# Editing an antibody Fv against a DUF1798 family protein

The target was a DUF1798 family protein from Caldibacillus debilis.

Target sequence: MADIPKLAQLTKELLHYLKETDEIFQEVKRKGEKRDFYTEVKPYCDRLHGVVSRWKDLAAEWQREAKPKNIFPVQIENTAENFNTIAVQAFYPETSYKRFKHHASSIHYILEKMLAELEGDSADEKSPPSA

Starting Fv, with VH and VL each numbered sequentially: VH: EVQLVESGGDLVKPGGSLKLSCAASGFTFSSQRMSWVRQTPDKRLEWVATITARGSITYYPDTVKGRFTISRDNAKNTLYLQMSSLKSEDTAMYYCTRSFRTPENPIGTMAYWGQGTSVTVSS VL: NIMMTQSPSSLAVSAGEKVTMNCKSSQSLLLDDDYGKYLAWYQQKPGQSPKLLIYWASTRASGVPDRFTGSGSGTDFTLTISSVQTEDLAVYYCHQNLFFPPETFGGGTKLEIK

This is the structural model for those sequences.
């Protein structure tokens, strides 16, 4: 049985990393200066890769057991791959702003969907009223 | 019916603090993501904070990060915004909002708004 | 951060006229094949809170009259009122929630009735 509290914790950690990765990219893009690979990029990406890897394994186990209606195995795999990719790309000013933000938004969407499922958040099924 | 009623707006001096409340009814508060949005005197709208249903994650724009804290008490069906180090730029009408969300779109759209509470930061 | 630009900033029309107002995002609001899911329009009448008018770019909220039509995708979005009524006097705001944070609003279009 997948450890739901641990998966939720890892999902929240990844949401924090996503925010930090976006902040790094904004700063790198603004300054036009890449950061030092050995003292900044590699240590950051190694830490993030570790969290992504643990999340991916536990999320895949959970998906097989719980079979959530709207979260598919390929989405978990793509999210992990995309996160590892943008974690590196965030440090380079030549990275496309549009492509980076689009990938970050896609990752964000899946992590938020997973967190809502893990925490039992309600969804609305009726059209919202206009007052 | 969904009702959101804000309170706690006041006149405060720069550097001061203020805590806003939003009383929620007509829905299962503990299952819903909640936000604060403010409207400045020039009528611009600015999203200010979001909190997840269980309070485990909060989001802020850079303009208020470190100064504002969104929180909730699910036993009392109440949303809060603790504001500190207030600046004149924080003068606004503050609205409590609840999203309309579907399983396919977990971020949702701010479909439910209170009437607002007014905050003025002035010497 | 993503900018939402509305035009015109204000306009005045006679009741019964058709109006069109525009919202442009600094980046495409397309995610995969999910056209327009992240753009909303709000109406704020004088002295009132904003109210959701259109969500997912083109879907009217419950109770919104069919004279209000949202359209567009990608970067360019339009709100059209086919025959303006006096009660449509308001400021109209577009809003995006695709790009992680902040959620952002346009500067508004003020509609006045002559």
């Amino acid at each position: 049985m997948a450890d739901i509290p641990k998966l939720a914790q890892l999902t929240k950690e990844l949401l924090h990393y996503l925010k930090e990765t976006d902040e790094i990219f904004q700063e790198v893009k603004r300054k036009g200066e890449k950061r030092d690979f050995y003292t900044e990029v590699k240590p950051y990406c190694d830490r993030l890769h570790g969290v992504v890897s643990r999340w991916k394994d536990l999320a895949a186990e959970w998906q097989r057991e719980a079979k959530p209606k709207n979260i598919f195995p390929v989405q978990i795999e793509n999210t992990a791959e995309n996160f590892n990719t943008i974690a590196v790309q965030a440090f380079y000013p030549e990275t496309s702003y549009k492509r980076f933000k689009h990938h970050a938004s896609s990752i964000h969407y899946i992590l938020e969907k997973m967190l809502a499922e893990l925490e039992g958040d309600s969804a609305d099924e009726k059209s919202p009223p206009s007052a | 019916e969904v009702q959101l009623v804000e309170s706690g707006g006041d006149l405060v001096k720069p550097g001061g603090s203020l805590k806003l409340s939003c009383a929620a009814s007509g829905f299962t508060f503990s299952s819903q993501r909640m936000s604060w949005v403010r409207q400045t005197p020039d009528k611009r709208l600015e999203w200010v904070a979001t909190i997840t249903a269980r309070g485990s994650i909060t989001y802020y724009p850079d303009t208020v990060k470190g100064r504002f804290t969104i929180s909730r008490d699910n036993a009392k069906n109440t949303l809060y915004l603790q504001m500190s180090s207030l600046k004149s730029e924080d003068t606004a009408m503050y609205y409590c909002t609840r999203s309309f969300r579907t399983p396919e779109n977990p971020i949702g759209t701010m479909a439910y708004w209170g009437q607002g509470t007014s905050v003025t930061v002035s010497s | 951060n993503i900018m939402m630009t509305q035009s015109p900033s204000s306009l005045a029309v006679s009741a019964g006229e058709k109006v069109t107002m525009n919202c442009k995002s600094s980046q495409s609001l397309l995610l995969d094949d999910d056209y327009g899911k992240y753009l909303a329009w709000y109406q704020q009448k004088p002295g009132q809170s904003p109210k959701l008018l259109i969500y997912w770019a083109s879907t009217r909220a419950s109770g919104v009259p069919d004279r209000f039509t949202g359209s567009g995708s990608g970067t360019d979005f339009t709100l059209t009122i086919s025959s303006v009524q006096t009660e449509d006097l308001a400021v109209y705001y577009c809003h995006q929630n695709l790009f992680f944070p902040p959620e952002t609003f346009g500067g508004g279009t003020k509609l006045e009735i002559k």

All structures and binding changes described here were predicted by computation, and none was observed in an experiment.

## The VH loops and CDR-L3

The first variant combined VH S31Y in CDR-H1 with VH Y112H in CDR-H3, and it ranked far lower than the starting design, which remained the template. VH Ser31 had rested against Ser122 and VH Tyr112 against Pro129, both in the target's C-terminal tail. The edited Fv could not be placed reliably on the target, so the contacts could not show which edit was responsible.

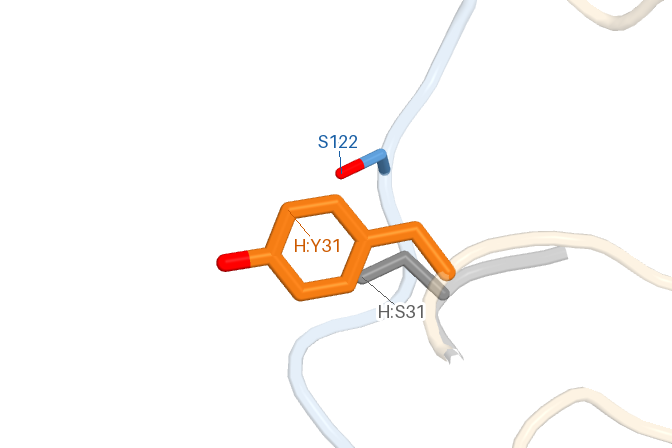
VH S31Y near target Ser122, with the variant laid onto the template's pose, the old side chain gray, the new one orange and the target blue. The close-ups each come from a single predicted structure, whose polar contacts are dashed; a bond that most other predictions lack is treated as absent in the text.

With VH I57V in CDR-H2, the modelled interface deteriorated sharply, and the edit was dropped. VH Ile57 had packed against target Lys12, Leu15 and Leu115. Valine is just one methylene shorter, yet no dependable pose emerged, which suggested that this largely hydrophobic patch needed the full reach of isoleucine.

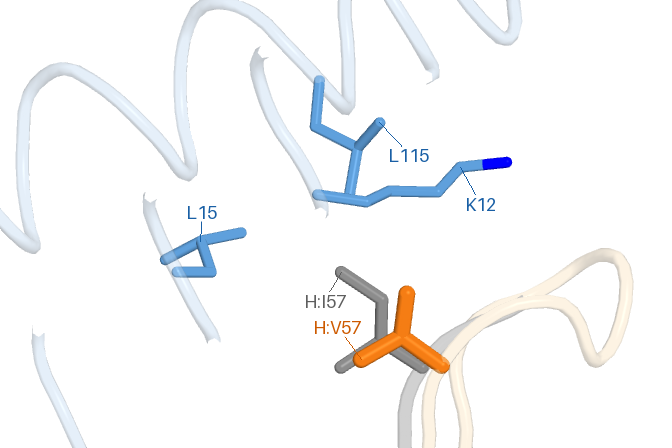
VH I57V laid onto the template's pose, with target Lys12, Leu15 and Leu115.

VL L98H and VL F100Y, both in CDR-L3, together left the ranking about the same and were not kept. VL Leu98 had packed on target Ser105 and hydrogen-bonded to it through its backbone, whereas histidine found no consistent partner. The ring at VL 100 moved from target His108 to Leu15 and Lys19. The whole pose shifted too, trading some CDR-H2 contacts for new ones to target Glu119 and Asp121, so gains and losses may have cancelled.

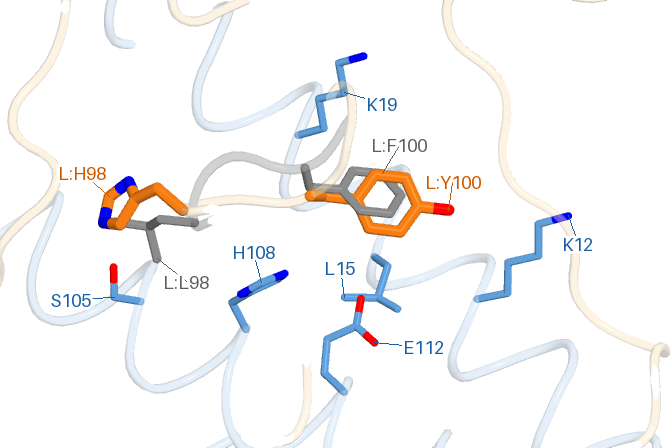
VL L98H and F100Y, with the old binder laid onto the new pose, near target Leu15, Lys19, Ser105 and His108.

A variant carrying VH S31R and VL F99W was superior by the score and became the template. VH Arg31 kept the packing on target Ser122 and added a backbone-to-backbone hydrogen bond. VL Phe99 had lain against target Lys101, but in a shifted pose tryptophan packed on Leu18, Lys19, Asp22 and His108 and hydrogen-bonded to Asp22. Its broad ring and polar NH plausibly suited that mixed surface. VH Arg33 also switched its salt bridge from target Glu112 to Asp121. Neither edit could be credited alone.

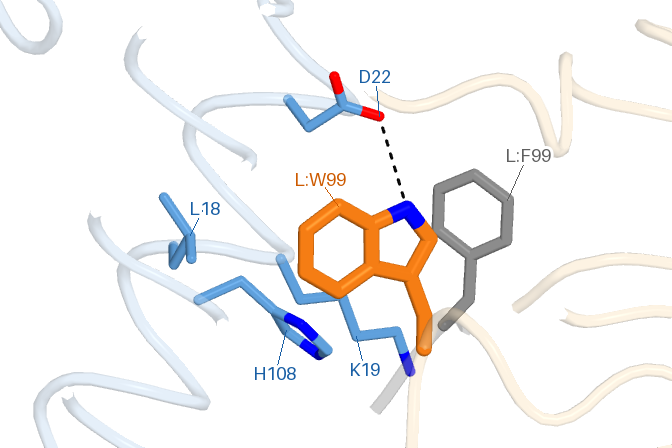
VL F99W, with the old binder laid onto the new pose, among target Leu18, Lys19, Asp22 and His108.

Next came VL W99H, which ranked far lower, so tryptophan stayed. Histidine made only a hydrogen bond to target Ser105, giving up the whole patch around Leu18 and Asp22. Elsewhere, VH Lys65 ended up near the like charge of target Lys19, and backbone bonds from CDR-H2 to target Glu119 disappeared. The smaller, more polar ring seemed unable to hold this side of the interface in place.

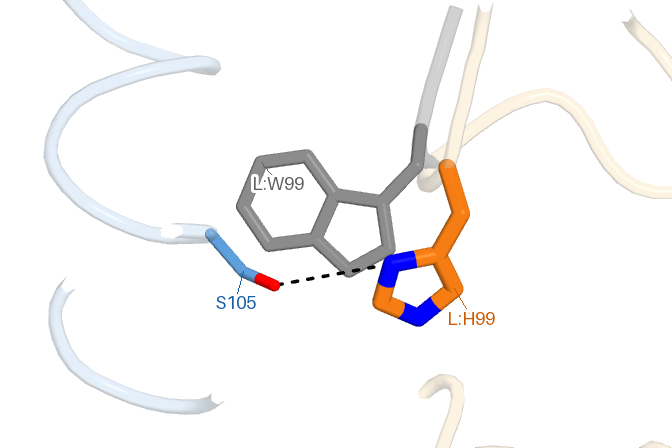
VL W99H, with the old binder laid onto the new pose, beside target Ser105.

## VH and the stretch from target Leu118 to Asp124

VH R98F, at the base of CDR-H3, was far inferior by the score and was discarded. VH Arg98 had formed a salt bridge with target Asp124, and the variant yielded no trustworthy pose. Phenylalanine offers a carboxylate neither a positive charge nor a hydrogen bond, so loss of that pairing was the likely cause.

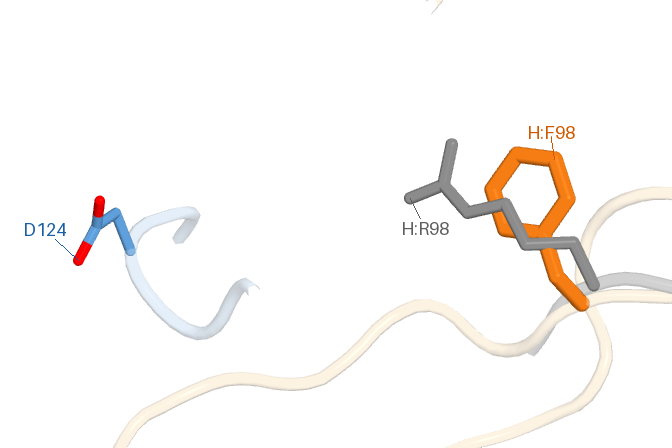
VH R98F beside target Asp124.

When VH R54Y was paired with VH Y112N, the modelled interface deteriorated and the template stood. Tyrosine at VH 54 kept the packing and backbone bond with target Glu119 and also touched Gly120, but lost arginine's hydrogen bond to the Leu118 backbone. Arginine may have been better suited to this spot, where a target helix ends and exposes its carbonyls. VH Asn112 still touched target Pro129, though without an aromatic face. Either edit could have contributed.

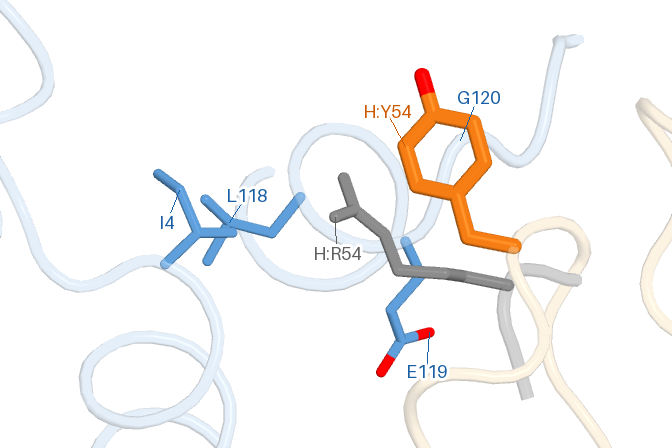
VH R54Y with target Ile4, Leu118, Glu119 and Gly120.

The variant with VH A53R in CDR-H2 ranked far lower and was set aside. VH Ala53 had sat against target Asp121, with a backbone hydrogen bond to it. Although arginine could in principle pair with that acid, no reliable pose was found. There was probably too little room for a long side chain.

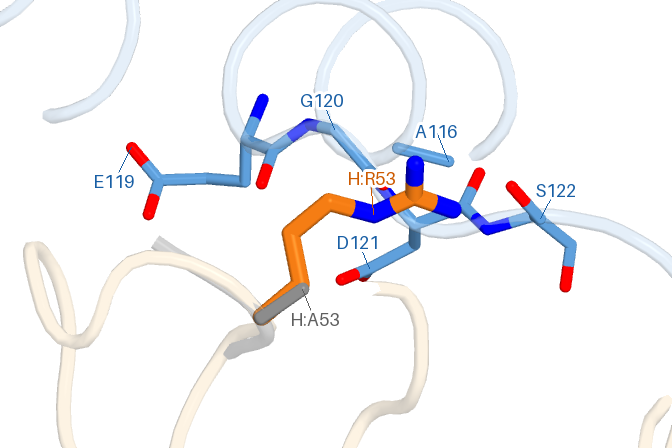
VH A53R laid onto the template's pose, with target Ala116 and Glu119 through Ser122.

VH R33N together with VH R101E was also far inferior by the score, leaving the template unchanged. VH Arg33 had formed a salt bridge with target Asp121, while VH Arg101 had packed on Asp121 and hydrogen-bonded to Ser122 and Asp124. The variant could not be positioned with confidence. Removing two positive charges and adding a negative one beside this acidic stretch was a plausible cause, though the edits were not separated.

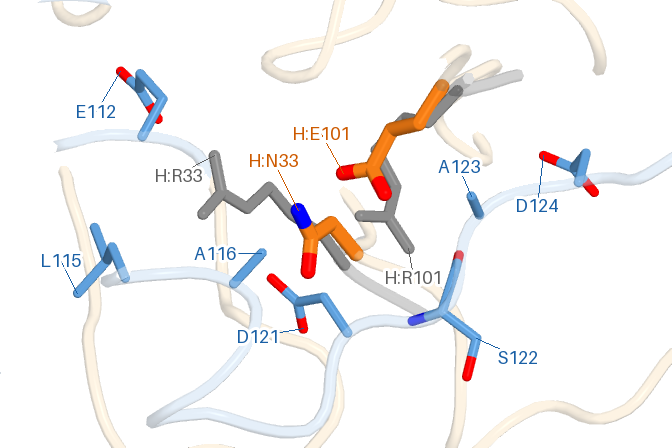
VH R33N and R101E laid onto the template's pose, near target Glu112 and Asp121 through Asp124.

## CDR-L1 and CDR-H1

VL S28G in CDR-L1 made no real difference to the ranking and was not carried forward. VL Ser28 had only grazed target Tyr97 and Lys101. Glycine made a backbone hydrogen bond to Lys101, and VL Leu30 settled against target Ala104, Ser105 and His108. Backbone bonds from CDR-H2 to target Glu119 were lost, however, perhaps offsetting those gains.

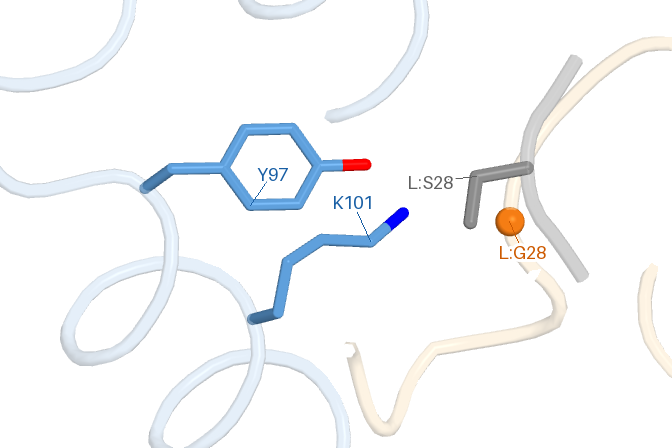
VL S28G near target Tyr97 and Lys101.

With VH Q32K in CDR-H1, the modelled interface improved greatly, and this variant became the template. VH Gln32 had merely brushed target Asp121, Ser122 and Asp124. Lysine formed a salt bridge with Asp124 and hydrogen-bonded to both the side chain and backbone of Ser122. Its length and charge apparently turned a nearly idle position into an anchor on the tail. The gain came even though VH Arg33 exchanged its salt bridge to target Asp121 for a backbone hydrogen bond.

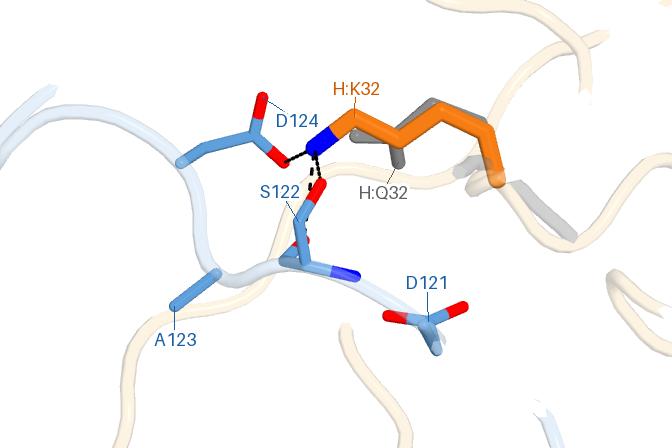
VH Q32K with target Asp121, Ser122, Ala123 and Asp124.

## CDR-H3, CDR-H2 and CDR-L1

VH Y112W ranked lower than the template and was not adopted. Tryptophan packed on target Pro129 as tyrosine had, but neighbouring VH Ala111 lost contact with target Pro128. The larger ring may have nudged the tail away. Since the earlier histidine and asparagine variants had also ranked lower, albeit alongside other edits, tyrosine looked the best fit of those tried.

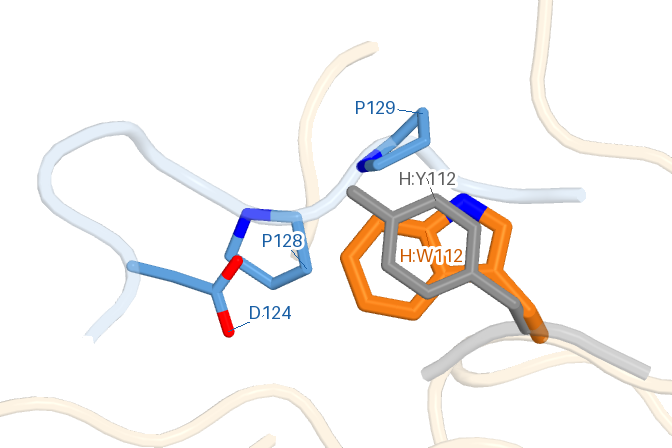
VH Y112W with target Asp124, Pro128 and Pro129.

VH S56I in CDR-H2 was superior by the score and joined the template. VH Ser56 had hydrogen-bonded to target Glu119 and, through its backbone, to Gln9. Isoleucine bonded to both through its backbone and added packing on target Pro5, Ala8 and Glu119. A branched hydrophobic side chain seemed to fill space that serine had left open against the target's N-terminal helix. VL Trp99 lost its hydrogen bond to target Asp22, so that bond appeared dispensable.

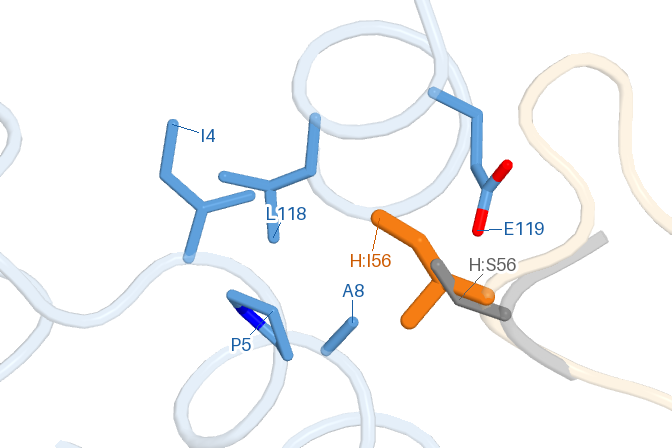
VH S56I among target Ile4, Pro5, Ala8, Leu118 and Glu119.

The modelled interface deteriorated with VH R101T in CDR-H3, so arginine was retained. Threonine preserved the backbone hydrogen bonds to target Asp124. It lost the salt bridge and hydrogen bond that VH Arg101 had by then formed with target Asp121, along with packing on Asp121 and Ala123. The main chain evidently did only part of the work here, with the long, positive side chain probably supplying the rest.

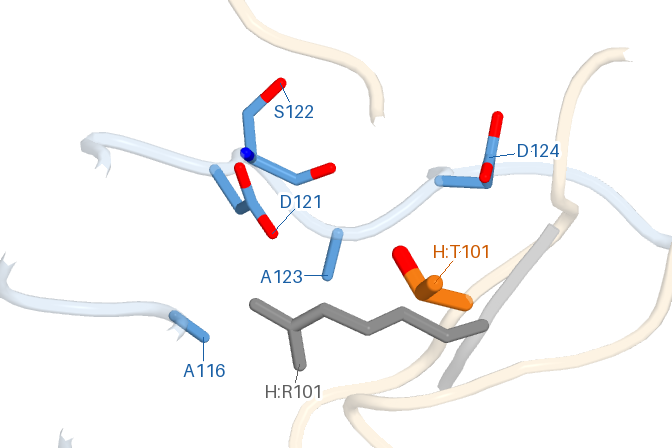
VH R101T with target Ala116 and Asp121 through Asp124.

Combining VH A111F in CDR-H3 with VL L31F in CDR-L1 gave a variant that ranked far lower and was dropped. VH Phe111 extended alanine's packing on target Pro128 to Pro129. VL Leu31 had packed on target Ser105 and His108, whereas phenylalanine lay against Lys101 and Ser105. Its neighbours VL Leu30 and VL Asp32 lost their hydrogen bonds to target Lys101 and Ser105, respectively. The added bulk may have unsettled CDR-L1, but neither edit was tested alone.

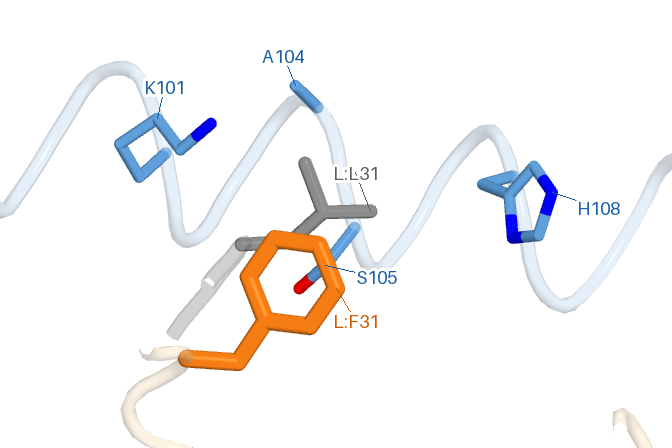
VL L31F with target Lys101, Ala104, Ser105 and His108.

VH S99T in CDR-H3 ranked about level with the template and was not kept. Serine and threonine both made only glancing contact with target Asp124, so the extra methyl group presumably had little to act on.

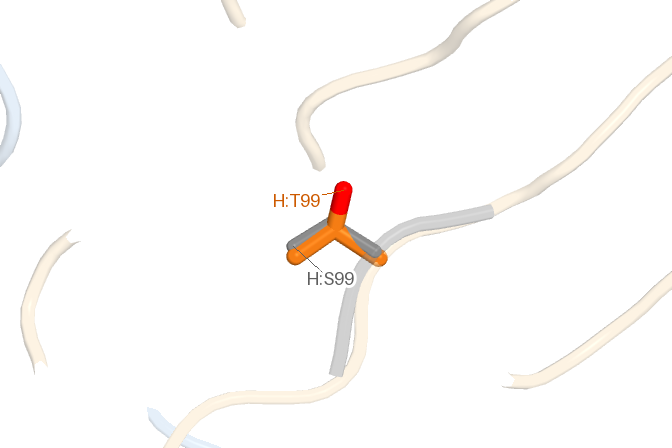
VH S99T, with no target residue close enough to be drawn.

## The interface as a whole

The best design was the template carrying VH S31R, VH Q32K, VH S56I and VL F99W. It ranked far higher than the starting Fv, and its interface was predicted with confidence.

Final sequence: VH: EVQLVESGGDLVKPGGSLKLSCAASGFTFSRKRMSWVRQTPDKRLEWVATITARGIITYYPDTVKGRFTISRDNAKNTLYLQMSSLKSEDTAMYYCTRSFRTPENPIGTMAYWGQGTSVTVSS VL: NIMMTQSPSSLAVSAGEKVTMNCKSSQSLLLDDDYGKYLAWYQQKPGQSPKLLIYWASTRASGVPDRFTGSGSGTDFTLTISSVQTEDLAVYYCHQNLWFPPETFGGGTKLEIK

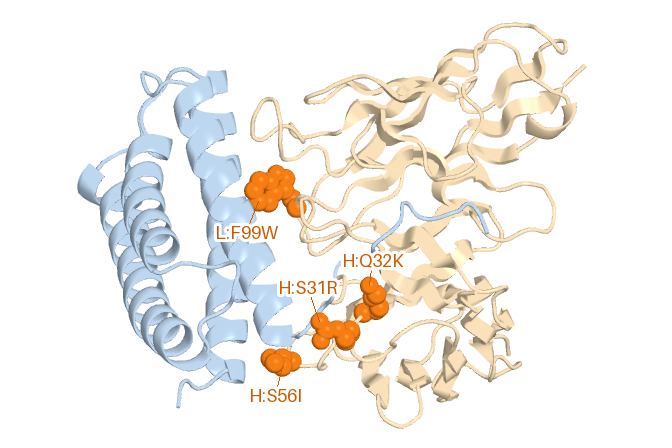
The final complex, with the target pale blue, the binder pale orange and side chains that differ from the start as orange spheres.

Above all, the predictions favored long, positive side chains facing the acidic part of the target's tail: VH Lys32 and VH Arg98 at Asp124, and VH Arg101 at Asp121. VH Arg31, Arg33 and Arg54 added hydrogen bonds nearby, though none was tested alone. Further along the tail, target Pro128 and Pro129 were covered by VH Phe100, Ala111 and Tyr112.

On the target's helices, the predictions favored well-fitted hydrophobic side chains. These were isoleucine at VH 56 against Pro5 and Ala8, isoleucine at VH 57 beside Lys12, and tryptophan at VL 99 across Leu18, Lys19, Asp22 and His108. A small residue at VH 53 appeared to let CDR-H2 lie close to target Glu119 and Asp121.

The modelled results argued against removing positive charge from VH 98 or VH 101, shrinking VH 57 or VL 99, and enlarging VH 53 or VH 112. Paired edits also cast doubt on placing an acid near the tail, and on adding phenylalanine at both VH 111 and VL 31.